A tryptophan on a loop, with charged side chains nearby, is the most distinctive residue of this site on the MOSC domain-containing protein from an Acidimicrobiia bacterium. The binder is a helical miniprotein of 83 residues. All structures and binding outcomes here come from a model, and none was measured.

Target sequence: MAHVTGIHISEDTWPGRPHSVEEVEAIAGQGLVGDRKFGARRQISIVSTEELDEAAAKLGDAIPMGSTRRQITISEGRFTREPGSAIRLGDVVVEVAGDCSPCDEMEESVGPGARAALVQLGGVVGAIVEGGVIRVGDPVEFE

Starting binder: MSERERMRARNRRLRRRSLRLVDELERKGKISSELARRLRAKAERISRRFEEAYEAGEEIEYKAALMHAEDFLDDLERELAKP

Here is the predicted structure of the unmutated complex.
Amino acid sequence: MAHVTGIHISEDTWPGRPHSVEEVEAIAGQGLVGDRKFGARRQISIVSTEELDEAAAKLGDAIPMGSTRRQITISEGRFTREPGSAIRLGDVVVEVAGDCSPCDEMEESVGPGARAALVQLGGVVGAIVEGGVIRVGDPVEFE
Amino acid sequence: MSERERMRARNRRLRRRSLRLVDELERKGKISSELARRLRAKAERISRRFEEAYEAGEEIEYKAALMHAEDFLDDLERELAKP
């Protein structure tokens, strides 16, 4: 069964360096409390270790948790990137909005070639439709 | 106009708007001139990525670049709105 393996937040937009936390409050319609994306249109980002392992194989190098600049890391699962599907993180419900595209900051964080390796493997973004606290270890369900 | 052509037009508008917001952030002293230079370069890189994928017919890639452009603009808008 999938579970939350890591939570990473950044307080500042630039340079936006993430650090790990054991829990974070999610506010429906807003985002994760204390994170630079709070209030953004793309409220939460989620990446899967299963997809990251595939990307790491393509890259020929490790992709450390937290280097992806995604807020929530889950242990397993492959995302559908079509809008409208849901992911439950403990009591929190996220409606998927789409793919979380790799960017220059991700490549700077992970290393050369990471952007290409993470195409369609770098997770999803979504909106929080039911809020609560997300904790490392929480069960994850794809709905 | 086709959906593909609408996306190209949107990419161009997002680039222009992002550059204007970076200029505004710099003018108001909310970012340094060095950061402003880096952010202008980022706006140009995102737009170039879109155009290259668009010319190559790589729909997943240019849609991804468009989403990145929208996310970048959202960051700029939120930073500009801060007191």

Each mutant is made from and compared with the parent, the best design so far. Mutations are always in the binder.

What does R49N/D74K do, when R49 on helix 2 lies against target R115, and D74 on helix 3 touches target A40 and hydrogen-bonds to the backbone of target R41?

Prediction: Predicted affinity falls sharply. The model cannot place this mutant reliably, so its contacts are unknown. Lysine may be repelled near target R41, but the mutations' effects cannot be separated.

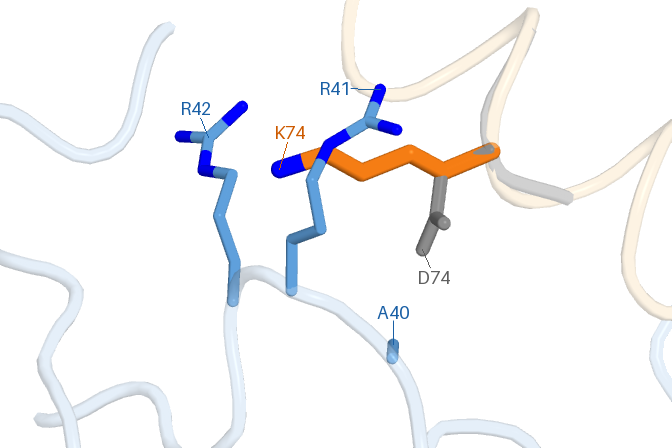
D74K is overlaid on the parent's pose near target A40, R41 and R42, with the old side chain gray, the new orange and the target's residues blue. These views use one predicted model apiece and draw its polar contacts as dashes; some don't hold up in repeat predictions, and the text doesn't count them.

On helix 3, M67 only grazes target R42 and D99. How does M67F fare?

Prediction: It is more likely to bind, by the model, and becomes the parent. F67 reaches target V125, probably adding hydrophobic burial. Binder H68 also gains a hydrogen bond to the backbone of target S101, and binder R49 a salt bridge to target D104.

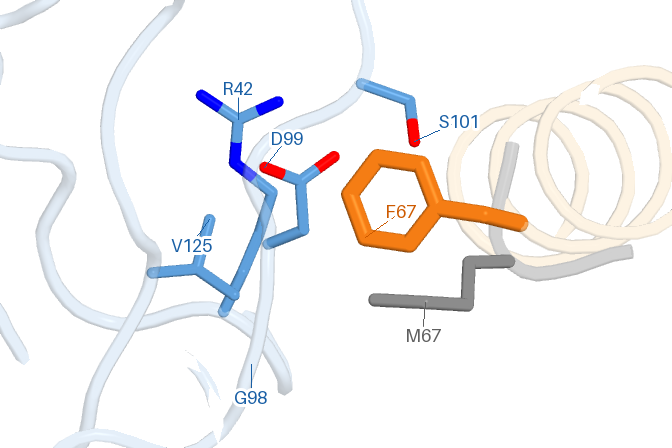
M67F is shown among target R42, G98, D99, S101 and V125.

Binder R49 now pairs with target D104 but sits beside the like-charged R115, while A65 on helix 3 has no lasting contact. What follows from R49Y/A65W?

Prediction: Predicted affinity rises, and both mutations are carried forward. Y49 rests against target D104 and R115, W65 covers target S101 and P102, and binder I60 now meets target R81 and Q120. Less repulsion and more buried surface may both contribute.

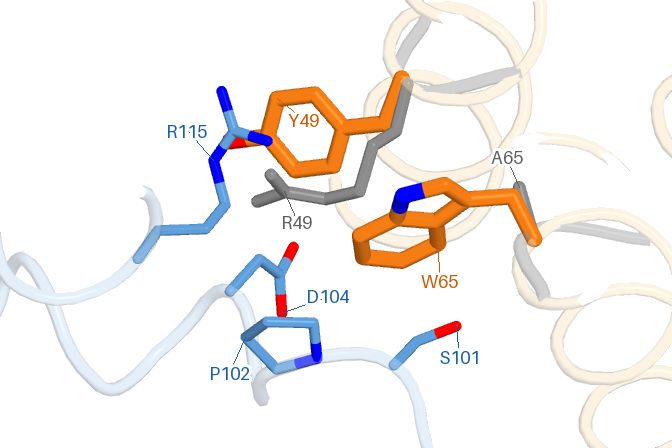
R49Y/A65W appears by target S101, P102, D104 and R115, with the old binder overlaid on the new pose.

On helix 3, A64 touches target D99 and hydrogen-bonds through its backbone to target S101, which binder H68 also contacts. What about A64G/H68N?

Prediction: The mutant ranks lower. G64 keeps the backbone bond but leaves D99, and N68 only brushes target S101 and C103. A looser fit, or glycine destabilizing the helix, could be responsible.

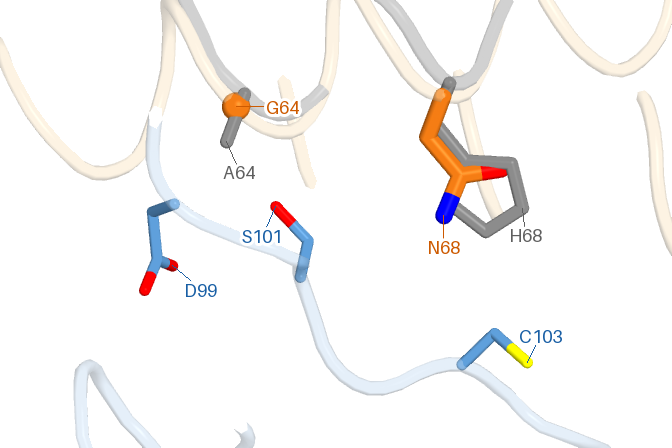
A64G/H68N is shown with target D99, S101 and C103.

Does E55D matter, at a helix 2 position with no stable target contact?

Prediction: Predicted affinity is essentially unchanged, and the parent stays. D55 has no partner either, which probably explains it.

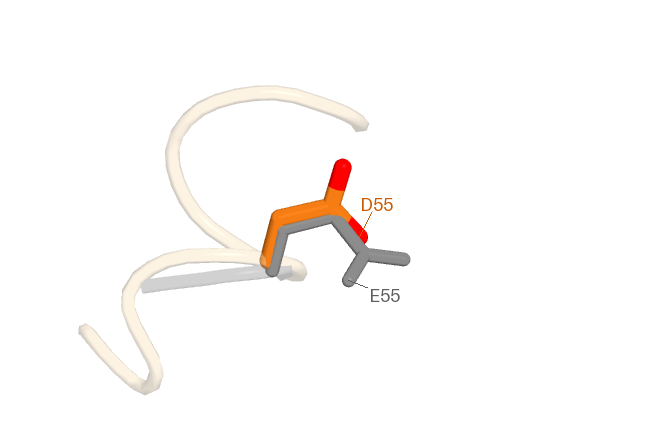
E55D is shown with no target residue close enough to draw.

Binder E59, on helix 3, likewise lacks a regular partner. How does E55D/E59R compare?

Prediction: It ranks about level and is not kept. R59 forms a salt bridge with target E82, while binder Y49 loses touch with target D104. The new bridge may be too exposed to water to add much.

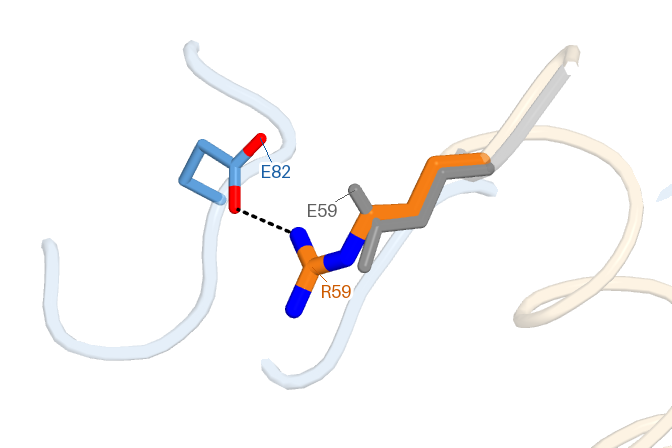
E59R is shown beside target E82.

Binder F67 contacts target R41, R42 and V125. Farther along helix 3, E79 hydrogen-bonds to target T13 and touches W14. What does F67L/E79R do?

Prediction: The ranking hardly moves, so the parent remains. L67 shifts to target A97 and G98, R79 retains only target W14, and binder K82 pairs with target D12. Gains may offset losses.

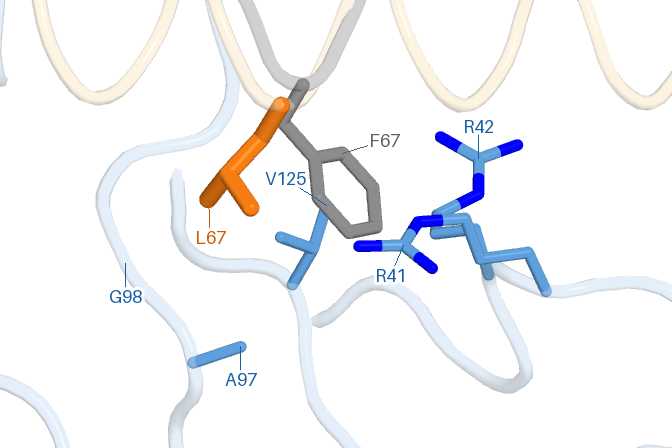
F67L is shown among target R41, R42, A97, G98 and V125.

What happens when R48E reverses a helix 2 charge that has no persistent contact with the target?

Prediction: Modelled binding stays about the same, and the mutation is dropped. E48 finds no partner. Binder E79 loses its hold on target T13, suggesting that this bond is dispensable.

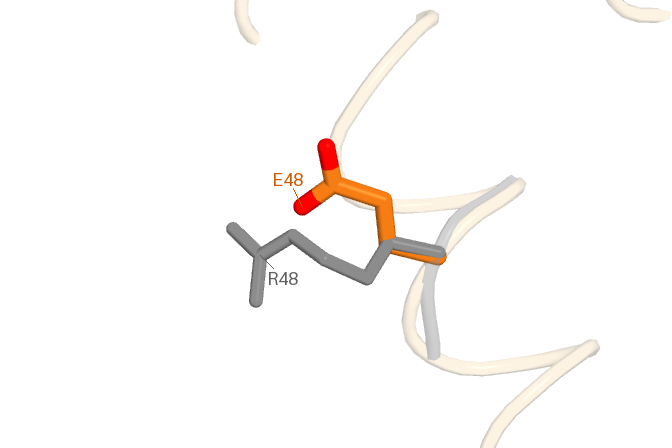
R48E is shown with no target residue within drawing range.

Binder D74 hydrogen-bonds to the backbone of target R41. What is the effect of D74L?

Prediction: It is predicted to diminish binding. Leucine lies against target A40 and R41, but its side chain cannot accept a hydrogen bond. Losing that bond, and a negative charge beside a basic loop, probably outweighs the added contact.

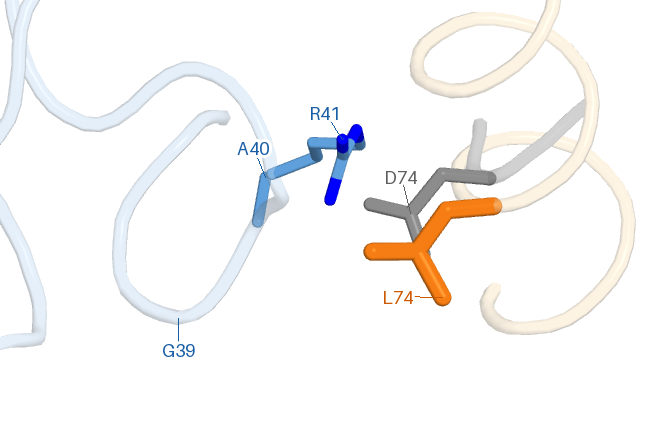
D74L is shown against target G39, A40 and R41.

Target W14 is grazed by binder L25 on helix 1 and contacted by I31 in the following loop. How does L25Q/I31V fare?

Prediction: Predicted affinity is lower. Neither new residue holds W14, and binder L35 and L76 lose it too. A polar glutamine may unsettle the hydrophobic cluster around the ring.

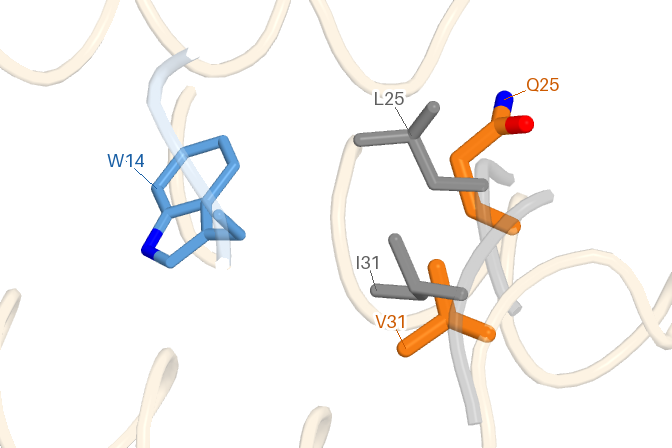
L25Q/I31V is shown near target W14.

What if L25F puts an aromatic ring at that same glancing contact with target W14?

Prediction: The mutant ranks alongside the parent and does not replace it. F25 makes fuller contact with W14, but the tryptophan may already be adequately enclosed.

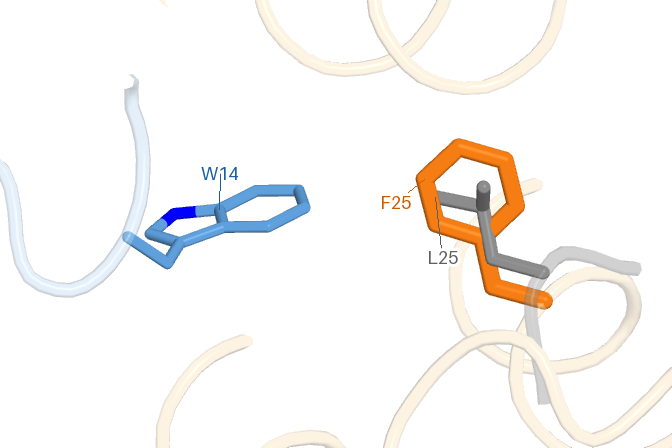
L25F is shown beside target W14.

On helix 2, K42 forms a salt bridge with target E105. What does K42R change?

Prediction: Predicted affinity holds steady, and lysine stays. Arginine makes the same bridge, so either positive side chain seems to serve.

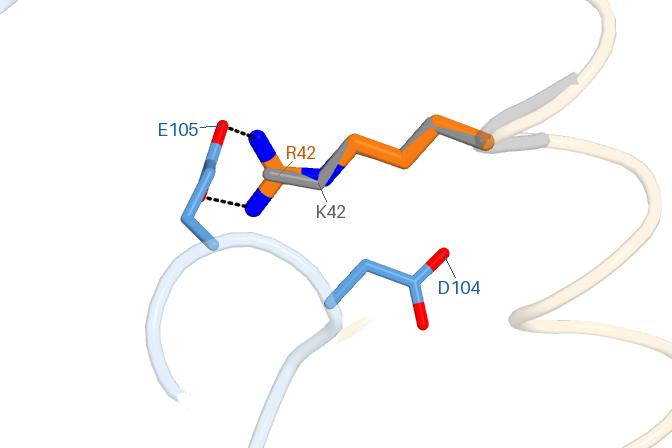
K42R is shown with target D104 and E105.

Of two binder loop residues, I31 touches target W14 and E58 has no consistent contact. Where does I31V/E58L rank?

Prediction: It comes out about even and is not adopted. V31 still reaches W14, and L58 gains no partner. This points to glutamine as the likelier problem in L25Q/I31V.

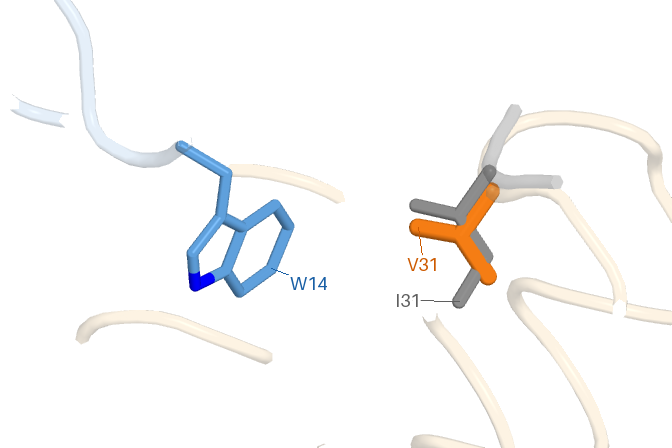
I31V is shown next to target W14.

On helix 3, D75 touches target T13 and forms salt bridges with target R36 and K37, while binder L25 skims target W14. What comes of L25D/D75S?

Prediction: By the model, this mutant is far less likely to bind. S75 offers only a hydrogen bond to K37, and both D25 and binder I31 are out of contact with W14. Lost bridges and a charge in the hydrophobic cluster are both plausible causes.

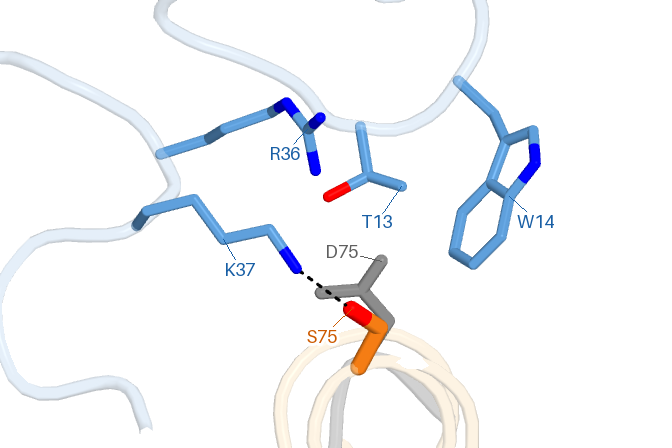
D75S is shown among target T13, W14, R36 and K37.

On helix 2, R45 lies along target D104 and forms a salt bridge with it. How does R45M compare?

Prediction: Predicted affinity is similar, and the parent is retained. M45 still touches D104, suggesting that the charge pairing is not essential.

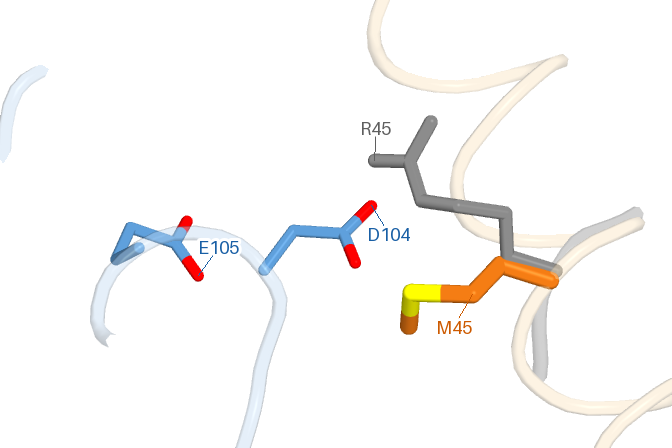
R45M is shown by target D104 and E105.

With binder R45 paired to target D104, and binder W65 covering target S101 and P102, what does R45H/W65N do?

Prediction: Predicted affinity falls. H45 hydrogen-bonds to D104, while N65 bonds to target R115 and leaves S101 and P102. Since position 45 tolerates methionine, losing the broad tryptophan ring is the likelier cause, though histidine may contribute.

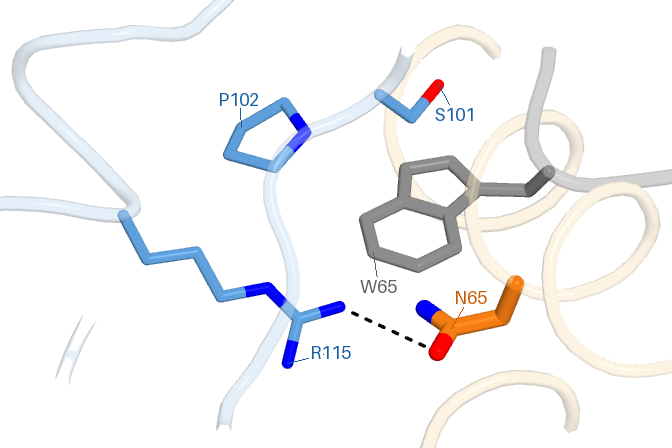
W65N is shown with target S101, P102 and R115.

Binder Y49 contacts target D104 and R115, and binder A64 sits against target D99 with a backbone bond to S101. What about Y49F/A64S?

Prediction: The pair ranks lower. F49 keeps both neighbors, and S64 touches D99 and S101 and hydrogen-bonds to D99. These contacts do not explain the drop.

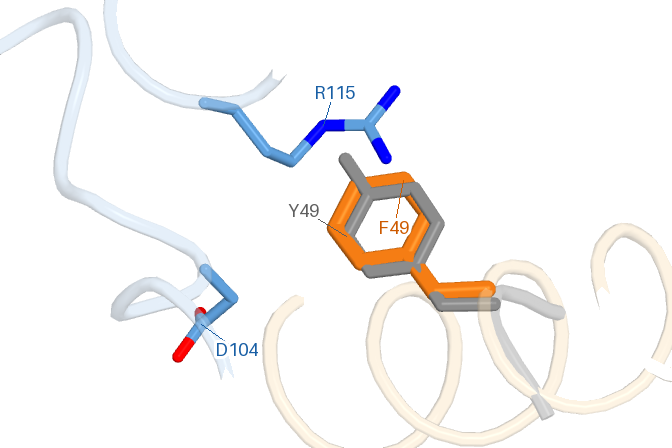
Y49F is shown beside target D104 and R115.

Binder K42 bridges to target E105, and binder D75 to target R36 and K37. How does K42R/D75G fare?

Prediction: It is predicted to diminish binding greatly, and no dependable bound structure emerges. Because K42R alone is neutral, D75G is the probable cause: glycine cannot make the salt bridges and may weaken helix 3.

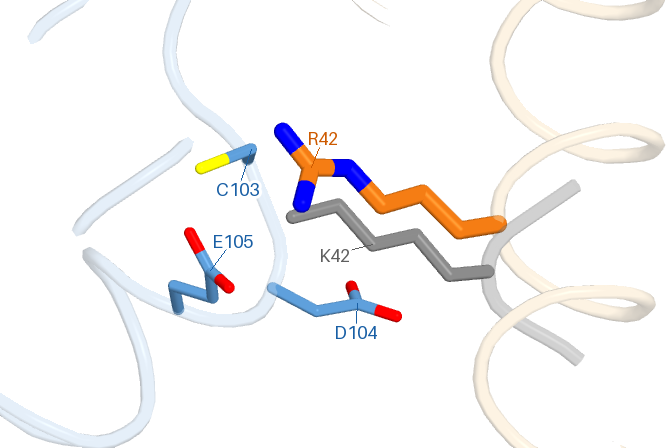
K42R is shown near target C103, D104 and E105.

The best design overall is R49Y/A65W/M67F, which ranks far higher than the start and has a confidently modelled interface.

Final binder: MSERERMRARNRRLRRRSLRLVDELERKGKISSELARRLRAKAERISRYFEEAYEAGEEIEYKAWLFHAEDFLDDLERELAKP

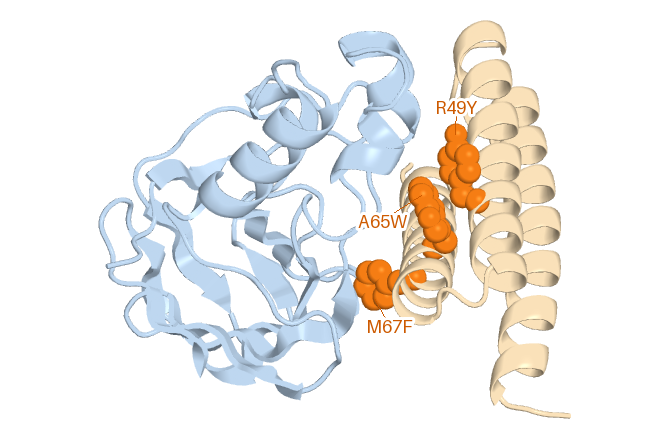
The final complex has the target in pale blue and the binder in pale orange, with side chains that differ from the start as orange spheres.

The predictions favor acidic side chains facing the target's basic loop: binder D75 for target R36 and K37, and binder D74 for the backbone of target R41. They also favor a hydrophobic enclosure for target W14, formed by binder I31, L35, L39 and L76, with a nonpolar residue at 25.

Bulky side chains extend the modelled interface. Binder F67 against target V125 helps on its own, while Y49 by target D104 and R115 and W65 over target S101 and P102 help as a pair. Binder A64 and H68 are best retained, though the evidence comes from double mutants. Positions 42, 45, 48, 55, 58 and 59 each tolerate some change without predicted gain.

The predictions argue against removing either aspartate, putting polar residues at 25, or shrinking the side chains around target S101. An extra hydrogen bond or salt bridge does not by itself ensure higher predicted affinity.